# Design review of a nanobody against the sigma-G inhibitor Gin

The starting design was a 118-residue nanobody (VHH) that sat across helices and a short loop of Gin, the sigma-G inhibitor from Thermoanaerobacteraceae. All structures and outcomes described here were computed, and none was measured in an experiment.

Target sequence: MVLHMESIATKRKCFICEQQSEDGIEVLGKFLCTNCQQKLINLSPFDEGYDFYRQKMIDIWEGYMRDIKYENRI

Starting nanobody: QVQLVESGGGLVQAGGSLRLSCVVSGSISNIFLMGWYRQAPGKQRELVAAITLFGKISYVDSVKGRFTISKDNAKKTVYLQMNSLKPEDTADYFCNLEYYGSGYYEVWGQGTQVTVSS

This is the structural model for those sequences.
Amino acid sequence: MVLHMESIATKRKCFICEQQSEDGIEVLGKFLCTNCQQKLINLSPFDEGYDFYRQKMIDIWEGYMRDIKYENRI
Amino acid sequence: QVQLVESGGGLVQAGGSLRLSCVVSGSISNIFLMGWYRQAPGKQRELVAAITLFGKISYVDSVKGRFTISKDNAKKTVYLQMNSLKPEDTADYFCNLEYYGSGYYEVWGQGTQVTVSS
């Protein structure tokens, strides 16, 4: 059985804020809520929370690259 | 590996203009941050201007309205247009790039000196 999710109406935990939300998108296999998506779009290195968002993006990218290297020998 | 080479620095009178260039020797796609920092003698390096992940542009307050960061993807170049220069802008200016590749990387250029005389 293949679960083909075109909608994310079910609450999912955001990989950035770790809060449950129905509104968001999937990025690199992780759920990103709409609120955190907007924060990323508007992210400035002068913002108090900059390093937190930076590290979250590093974490999911490194995880994604590990998965690709295992499968594709990059 | 990505390398950065800055140019365009020099000696200029107060009120003058300079355009700094930072040539990137690799892809500038998949970039988390491209920015210009500066460091005056005896001071800590400070961020001056940045373009972040989705194109948001930010400036330190002291340069707003005078400096403009931009990029030209075809030339793999990041620019800093500096207008209405003040002696306080005197510093070594460094280009910085944080990008995604086979991992996450941060790269610095060697810097270009800007000296603003009164």
């Amino acid at each position: 059985m293949v679960l083909h999710m075109e909608s994310i109406a079910t609450k999912r935990k955001c990989f950035i804020c770790e809060q449950q939300s129905e509104d968001g998108i999937e990025v690199l296999g992780k759920f990103l809520c709409t609120n955190c998506q907007q924060k990323l779009i508007n992210l400035s290195p002068f913002d108090e929370g900059y390093d937190f968002y930076r590290q979250k993006m590093i974490d999911i990218w490194e995880g994604y690259m590990r998965d690709i290297k295992y499968e594709n020998r990059i | 590996q990505v390398q950065l080479v800055e140019s365009g620095g020099g000696l200029v009178q107060a009120g003058g203009s300079l355009r700094l260039s930072c040539v990137v020797s690799g892809s500038i796609s998949n970039i988390f941050l491209m920015g210009w920092y500066r460091q005056a003698p005896g001071k800590q390096r400070e961020l001056v201007a940045a373009i972040t992940l989705f194109g948001k542009i930010s400036y330190v307050d002291s340069v707003k309205g005078r400096f403009t960061i931009s990029k030209d993807n075809a030339k793999k170049t990041v620019y800093l247009q500096m207008n209405s220069l003040k002696p306080e802008d005197t510093a070594d200016y460094f280009c910085n790039l944080e990008y995604y590749g086979s991992g996450y990387y941060e790269v610095w250029g060697q810097g270009t000196q800007v000296t603003v005389s009164s």

Residues are numbered sequentially along each chain, not by an antibody scheme. The binder's L33, L47, A50, T52, S58 and V60 cradled the target loop from L43 to F46, while its F54 and K56 met the preceding target residues, L40 to N42. F32 in CDR1 lay against target Y50, R54 and M57. CDR3 followed the helical surface from target R54 to W61, using E98, Y100, G101 and Y104.

Each mutant was made from the current lead, initially this design, and compared with it.

## 1. A50L

Once A50L was made in CDR2, binding was expected to fall far below that of the current lead. The alanine had rested against target P45, and the mutant could not be placed reliably on Gin. A branched leucine was probably too large for the space beside the proline ring.

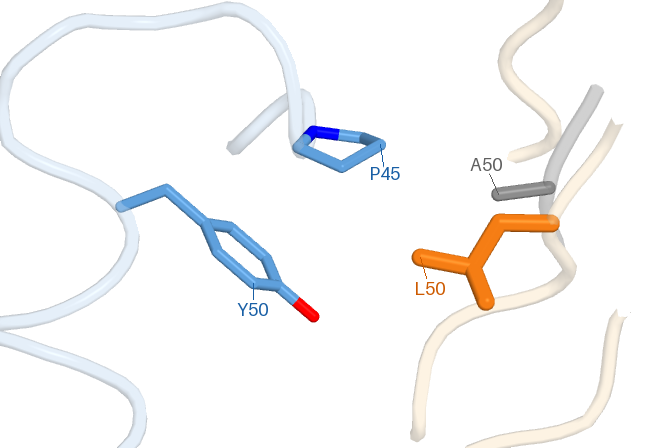
A50L is shown near target P45 and Y50, with the old side chain gray, the new one orange and target residues blue. Dashes in these pictures mark polar contacts in a single prediction; the text goes by what most predictions agree on, which may be fewer bonds.

## 2. S58R

In the CDR2 mutant S58R, predicted recognition of Gin was much poorer. Serine had hydrogen-bonded to target S44 and touched F46. Arginine kept both contacts, adding a salt bridge to target D47 and a hydrogen bond to the N42 backbone. Other binder residues gained contacts too, but A50 left target P45 and T52 lost its bond to the target L43 backbone. The long side chain may have unseated the loop, at a cost the new contacts did not repay.

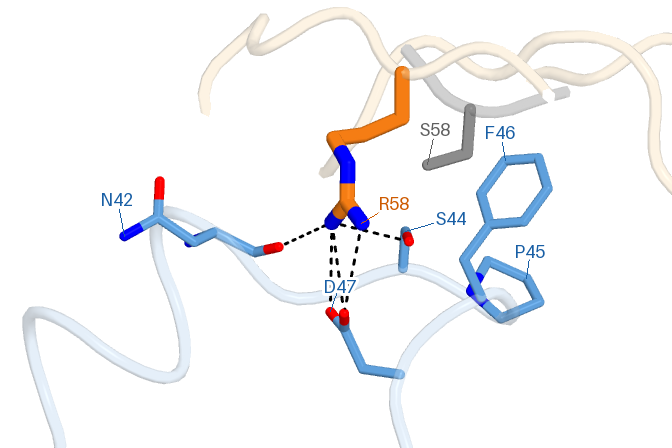
S58R is shown with target N42, S44, P45, F46 and D47.

## 3. A50S

With A50S, computed binding came out about equal to the current lead's, and alanine stayed. Serine still met target P45, although binder T52 lost its hydrogen bond to the target L43 backbone. Set beside the leucine result, this suggested that small size mattered more here than hydrophobicity.

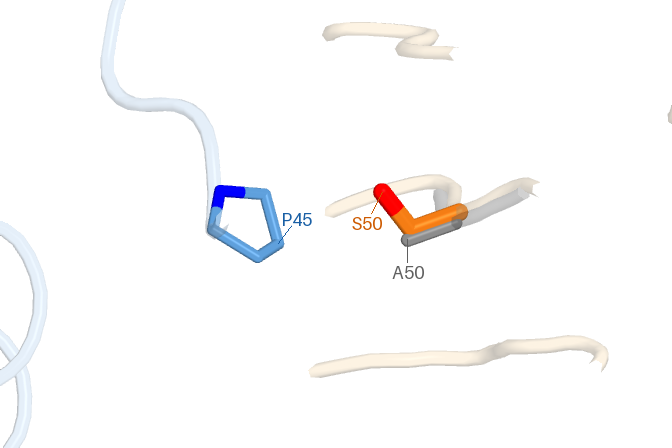
A50S is shown beside target P45.

## 4. F32Y

The CDR1 mutant F32Y was predicted to bind less tightly than the current lead. Both rings lay against target Y50, R54 and M57, so the contacts did not explain the loss. One possibility was that the added hydroxyl became partly buried without finding a hydrogen-bond partner.

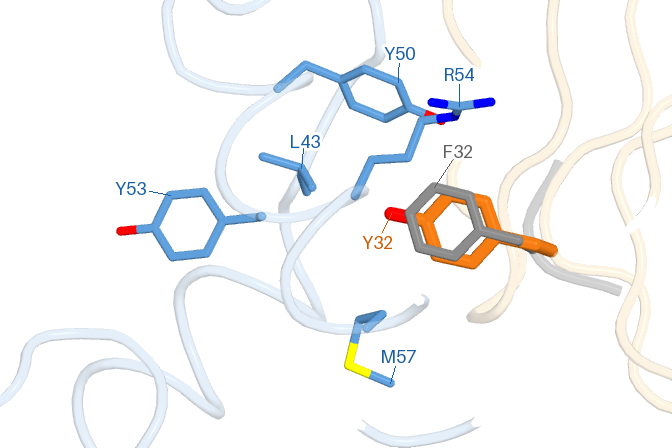
F32Y is shown among target L43, Y50, Y53, R54 and M57.

## 5. G101A

Under G101A in CDR3, the modelled interface became neither stronger nor weaker, and the edit was not kept. The glycine backbone had hydrogen-bonded to target W61, whereas alanine only grazed M65. That bond therefore seemed to contribute little on balance.

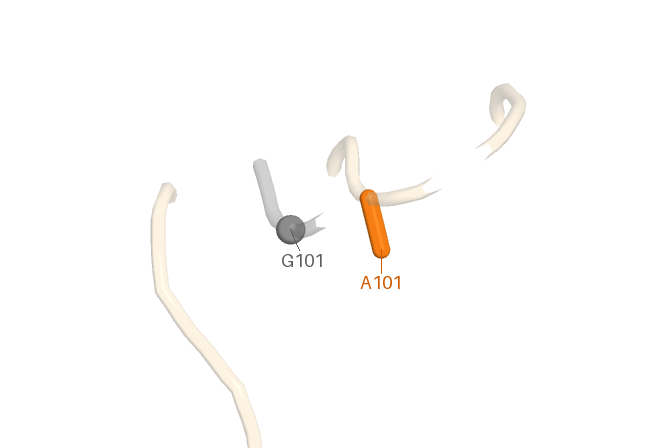
G101A is shown with no target residue near enough to be drawn.

## 6. S102R

Once S102R was introduced in CDR3, binding was expected to stay level, leaving the current lead unchanged. Serine had only brushed target M65, and arginine made similarly faint contact with M65 and I74. The position appeared to lie at the rim, where a charged side chain could remain in water.

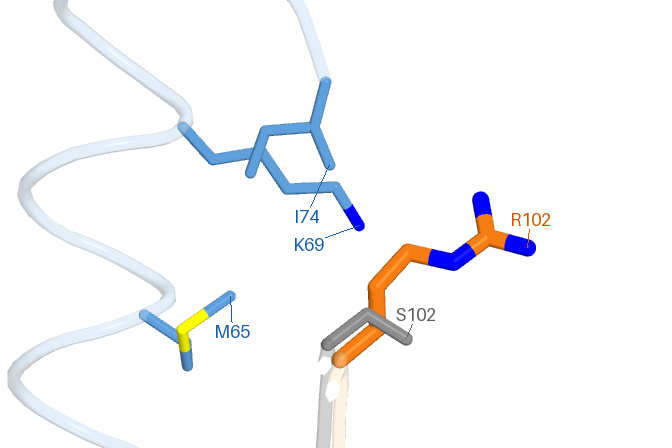
S102R is shown with target M65, K69 and I74.

## 7. A50R and Y104R

In the mutant combining A50R in CDR2 with Y104R in CDR3, predicted recognition was far poorer. The original residues had met target P45 and I58, respectively, and no dependable binding arrangement emerged with the arginines. Crowding at the proline and repulsion near target R54 were both plausible, but the two effects could not be separated.

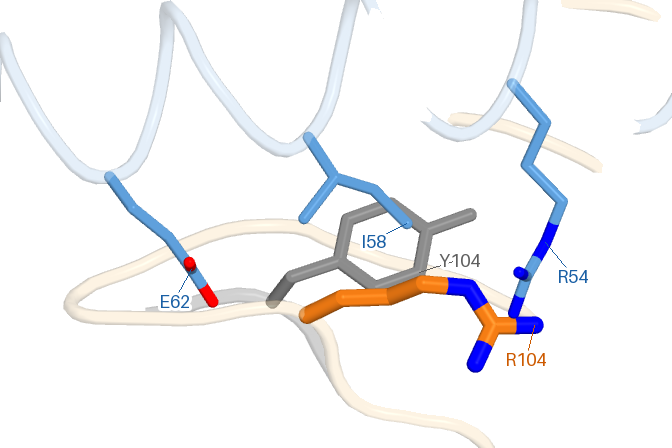
Y104R is shown near target R54, I58 and E62, with the mutant laid onto the earlier design's pose.

## 8. E98Y

With E98Y in CDR3, computed binding came out much weaker than for the current lead. Glutamate had formed a salt bridge with target R54, and the mutant's position on Gin was uncertain. Tyrosine removed the complementary charge and added a bulky ring, either of which could have disrupted the fit.

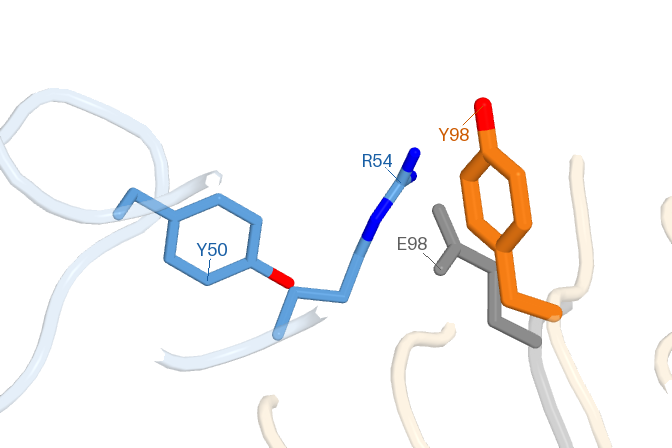
E98Y is shown with target Y50 and R54.

## 9. Y100F

The CDR3 mutant Y100F was predicted to bind more tightly, and it became the current lead. Tyrosine had lain against target M57 and W61. Phenylalanine kept both contacts and also reached I58. These target residues formed a largely nonpolar patch, so removing the hydroxyl probably let the ring settle in without the cost of taking a polar group out of water.

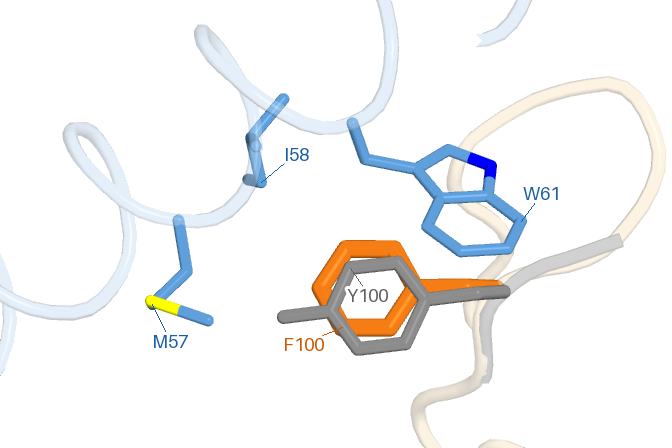
Y100F is shown against target M57, I58 and W61.

## 10. K56W

Under K56W in CDR2, the modelled interface became far weaker than in the current lead. Lysine had rested against target N42, but the tryptophan mutant gave no trustworthy complex. A rigid indole may have been unable to fit where a flexible chain could bend its charged tip toward solvent.

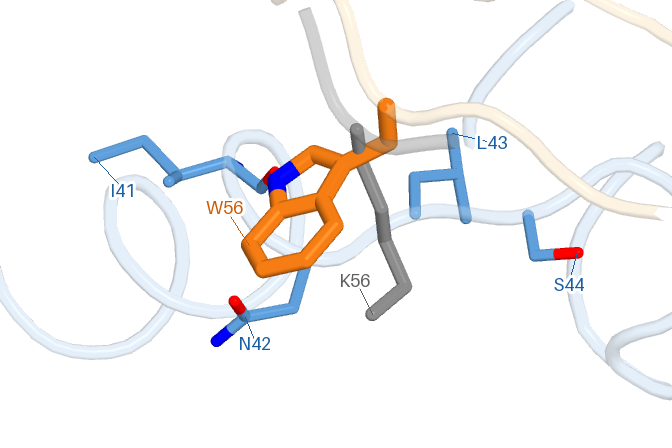
K56W is shown with target I41, N42, L43 and S44.

## 11. G103R

Once G103R was placed in CDR3, binding was expected to match the current lead's, and glycine was retained. Glycine had made marginal contact with target W61, and arginine merely skimmed W61 and E62. Despite the opposite charges, no salt bridge to E62 appeared.

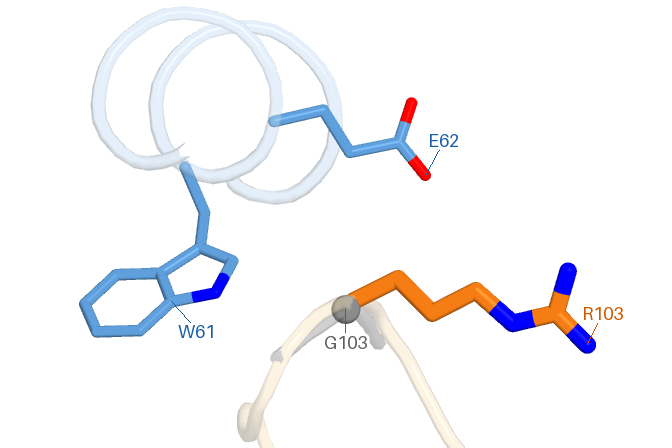
G103R is shown near target W61 and E62.

## 12. L33N and F54Y

In the mutant pairing L33N in CDR1 with F54Y in CDR2, predicted recognition was intact but no better, so neither edit advanced. Asparagine exchanged leucine's packing against target P45 for light contact with P45 and Y50. Tyrosine covered target L40 and I41 as phenylalanine had. Binder T52 also gained contact with target L43, and binder E98 a hydrogen bond to target Y50. The edits could each have been neutral, or could have offset one another.

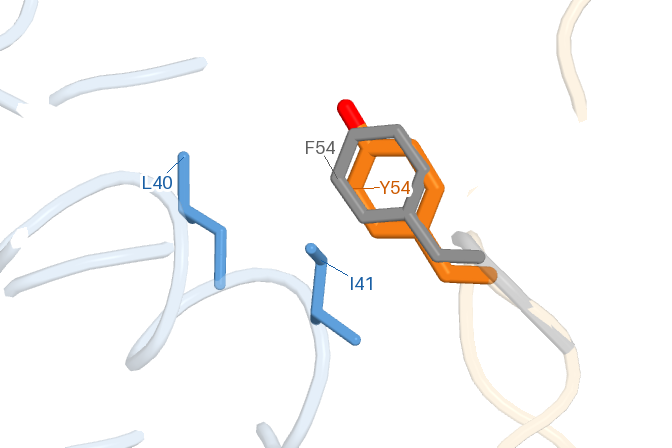
F54Y is shown beside target L40 and I41.

## 13. Y104F

With Y104F in CDR3, computed binding came out stronger, and the edit joined Y100F in the current lead. Just before this edit, the tyrosine had lain against target R54 and I58 and hydrogen-bonded to R54. Phenylalanine preserved the packing without that bond. The ring was apparently the useful part, since a hydroxyl's bond to the target need not make up for the bonds to water it replaces.

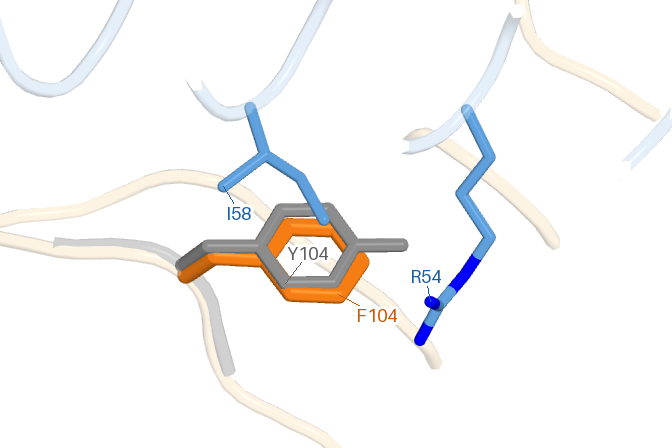
Y104F is shown against target R54 and I58.

## 14. G103S

The G103S mutant was predicted to bind about as well as the current lead and was not carried forward. Serine formed a hydrogen bond with target E62, where glycine had only grazed W61. Competition from water at this edge of the site may have left the new bond with little net value.

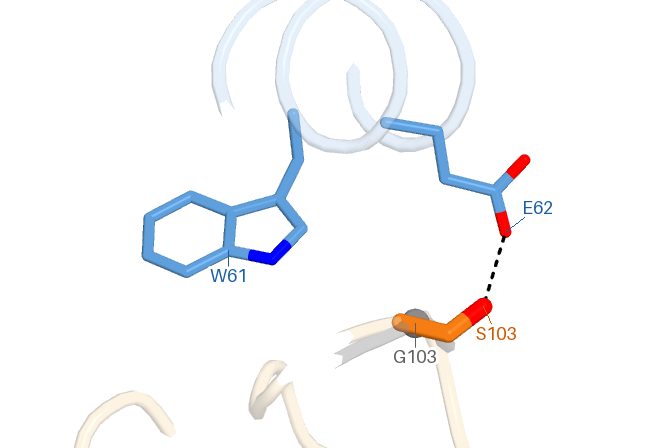
G103S is shown with target W61 and E62.

## 15. F100R

Under F100R, the modelled interface became much weaker than in the current lead. Phenylalanine had covered target M57, I58 and W61, but arginine retained only W61. Binder F32 also lost contact with target Y50. A charged group seemed poorly suited to this nonpolar patch, consistent with the earlier preference for phenylalanine over tyrosine.

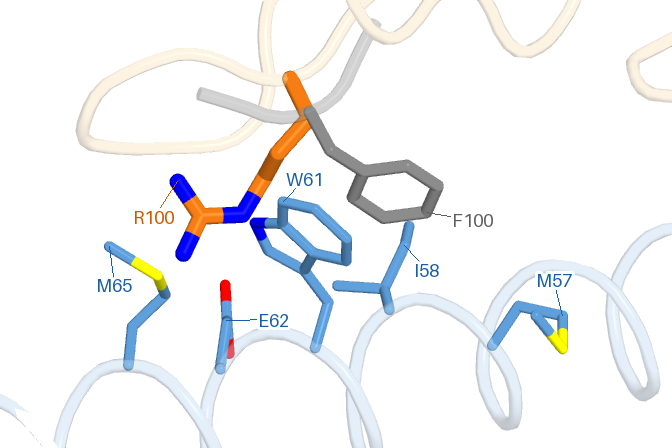
F100R is shown with target M57, I58, W61, E62 and M65.

## 16. F100K and F104R

Once F100K and F104R were combined, binding was expected to drop sharply relative to the current lead. Lysine met target W61 and E62 but gave up M57 and I58. Arginine lost the ring's packing against target R54 and I58 and brought a positive charge close to R54. Binder F32 also shifted from target Y50, R54 and M57 to I58. Lost hydrophobic contact and charge repulsion probably both contributed, though each edit's share was unknown.

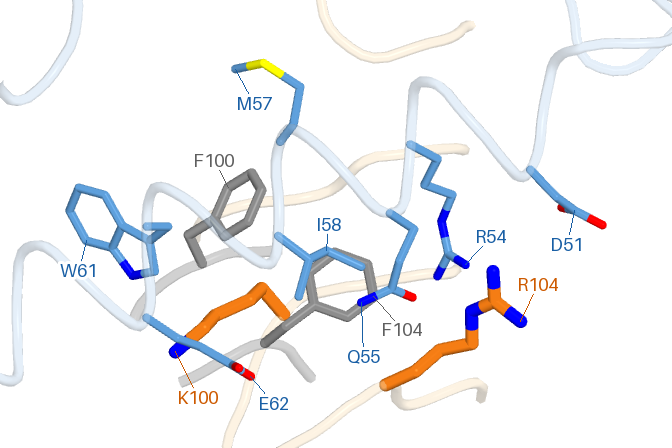
F100K and F104R are shown with target residues including R54, M57, I58, W61 and E62.

## 17. F32W and L53M

In the mutant carrying F32W in CDR1 and L53M in CDR2, predicted recognition was better, and both edits entered the current lead. Tryptophan kept the contacts with target Y50, R54 and M57, reached L43 and hydrogen-bonded to Y50. Binder L53 had scarcely touched target M57, and methionine found no lasting partner. Binder T52 lost its hydrogen bond to the target L43 backbone and its contact with P45.

The contacts pointed toward the larger indole, whose polar group found a partner where tyrosine's had not. Neither edit was tried alone, however, so the gain belonged to the pair.

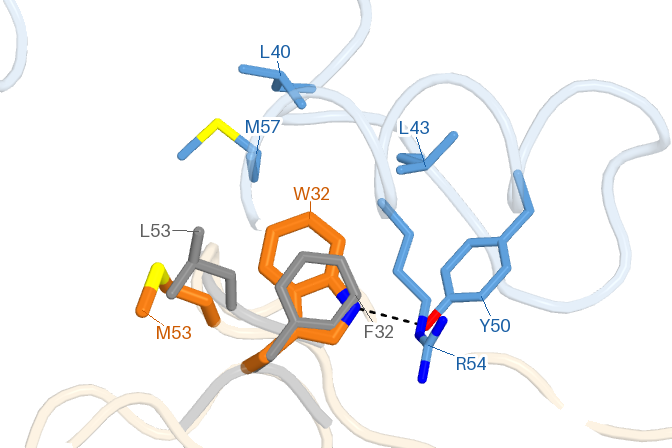
F32W and L53M are shown with target L40, L43, Y50, R54 and M57.

## 18. S102W

With S102W in CDR3, computed binding came out about equal to the current lead's, and serine stayed. Tryptophan lay against target M65, where serine had only brushed W61 and M65. As with arginine at this position, a larger side chain at the rim seemed to add little.

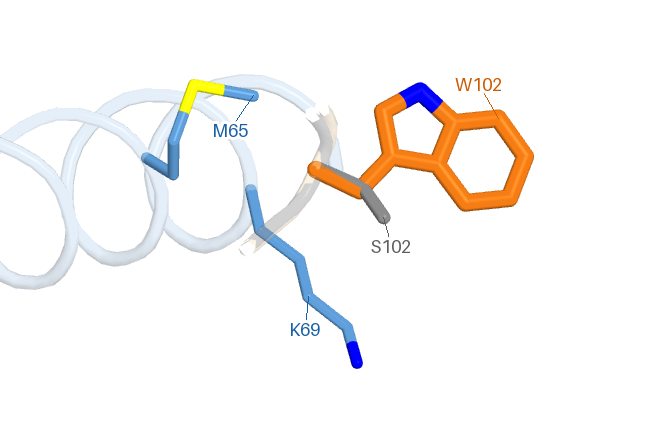
S102W is shown near target M65 and K69.

## The final design

The best design was mutant 17, carrying F32W, L53M, Y100F and Y104F. It was predicted to bind far better than the starting nanobody, and its interface was modelled with confidence.

Final nanobody: QVQLVESGGGLVQAGGSLRLSCVVSGSISNIWLMGWYRQAPGKQRELVAAITMFGKISYVDSVKGRFTISKDNAKKTVYLQMNSLKPEDTADYFCNLEYFGSGFYEVWGQGTQVTVSS

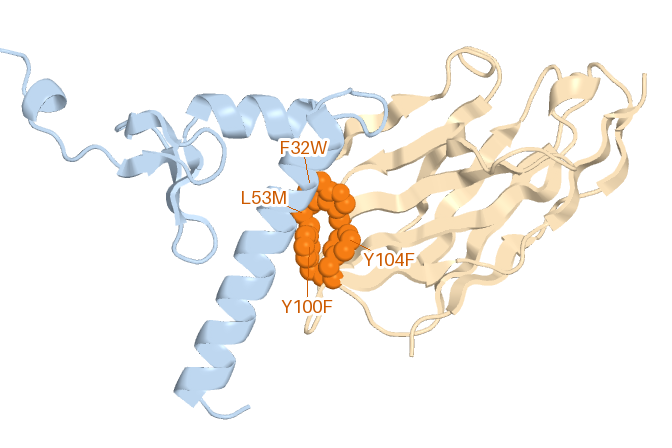
The final complex is shown with Gin pale blue, the nanobody pale orange and the side chains that differ from the start as orange spheres.

## What Gin wants from a binder

Along the target's helical surface from Y50 to W61, the predictions favored aromatic side chains and a complementary charge. Phenylalanine was preferred to tyrosine at binder positions 100 and 104, and mutants with a positive charge at either fared far worse. Tryptophan at binder position 32 was favored in company with M53, whereas tyrosine was disfavored. Binder E98 appeared worth keeping as the partner of target R54, although only one replacement was tried.

Around the target's L40 to F46, the predictions favored preserving the existing fit. On the binder, that meant a small residue at 50, serine at 58 and lysine at 56, since larger replacements at each came with large predicted losses. An aromatic ring at binder position 54 covered target L40 and I41. Framework residues L47 and V60 also met the target loop but were never varied.

Binder positions 101 to 103 tolerated every edit tried without a predicted gain, and extra hydrogen bonds or salt bridges were no assurance of improvement. Overall, the predictions favored covering the nonpolar helical patch with rings while avoiding added bulk against the target loop and positive charge near target R54.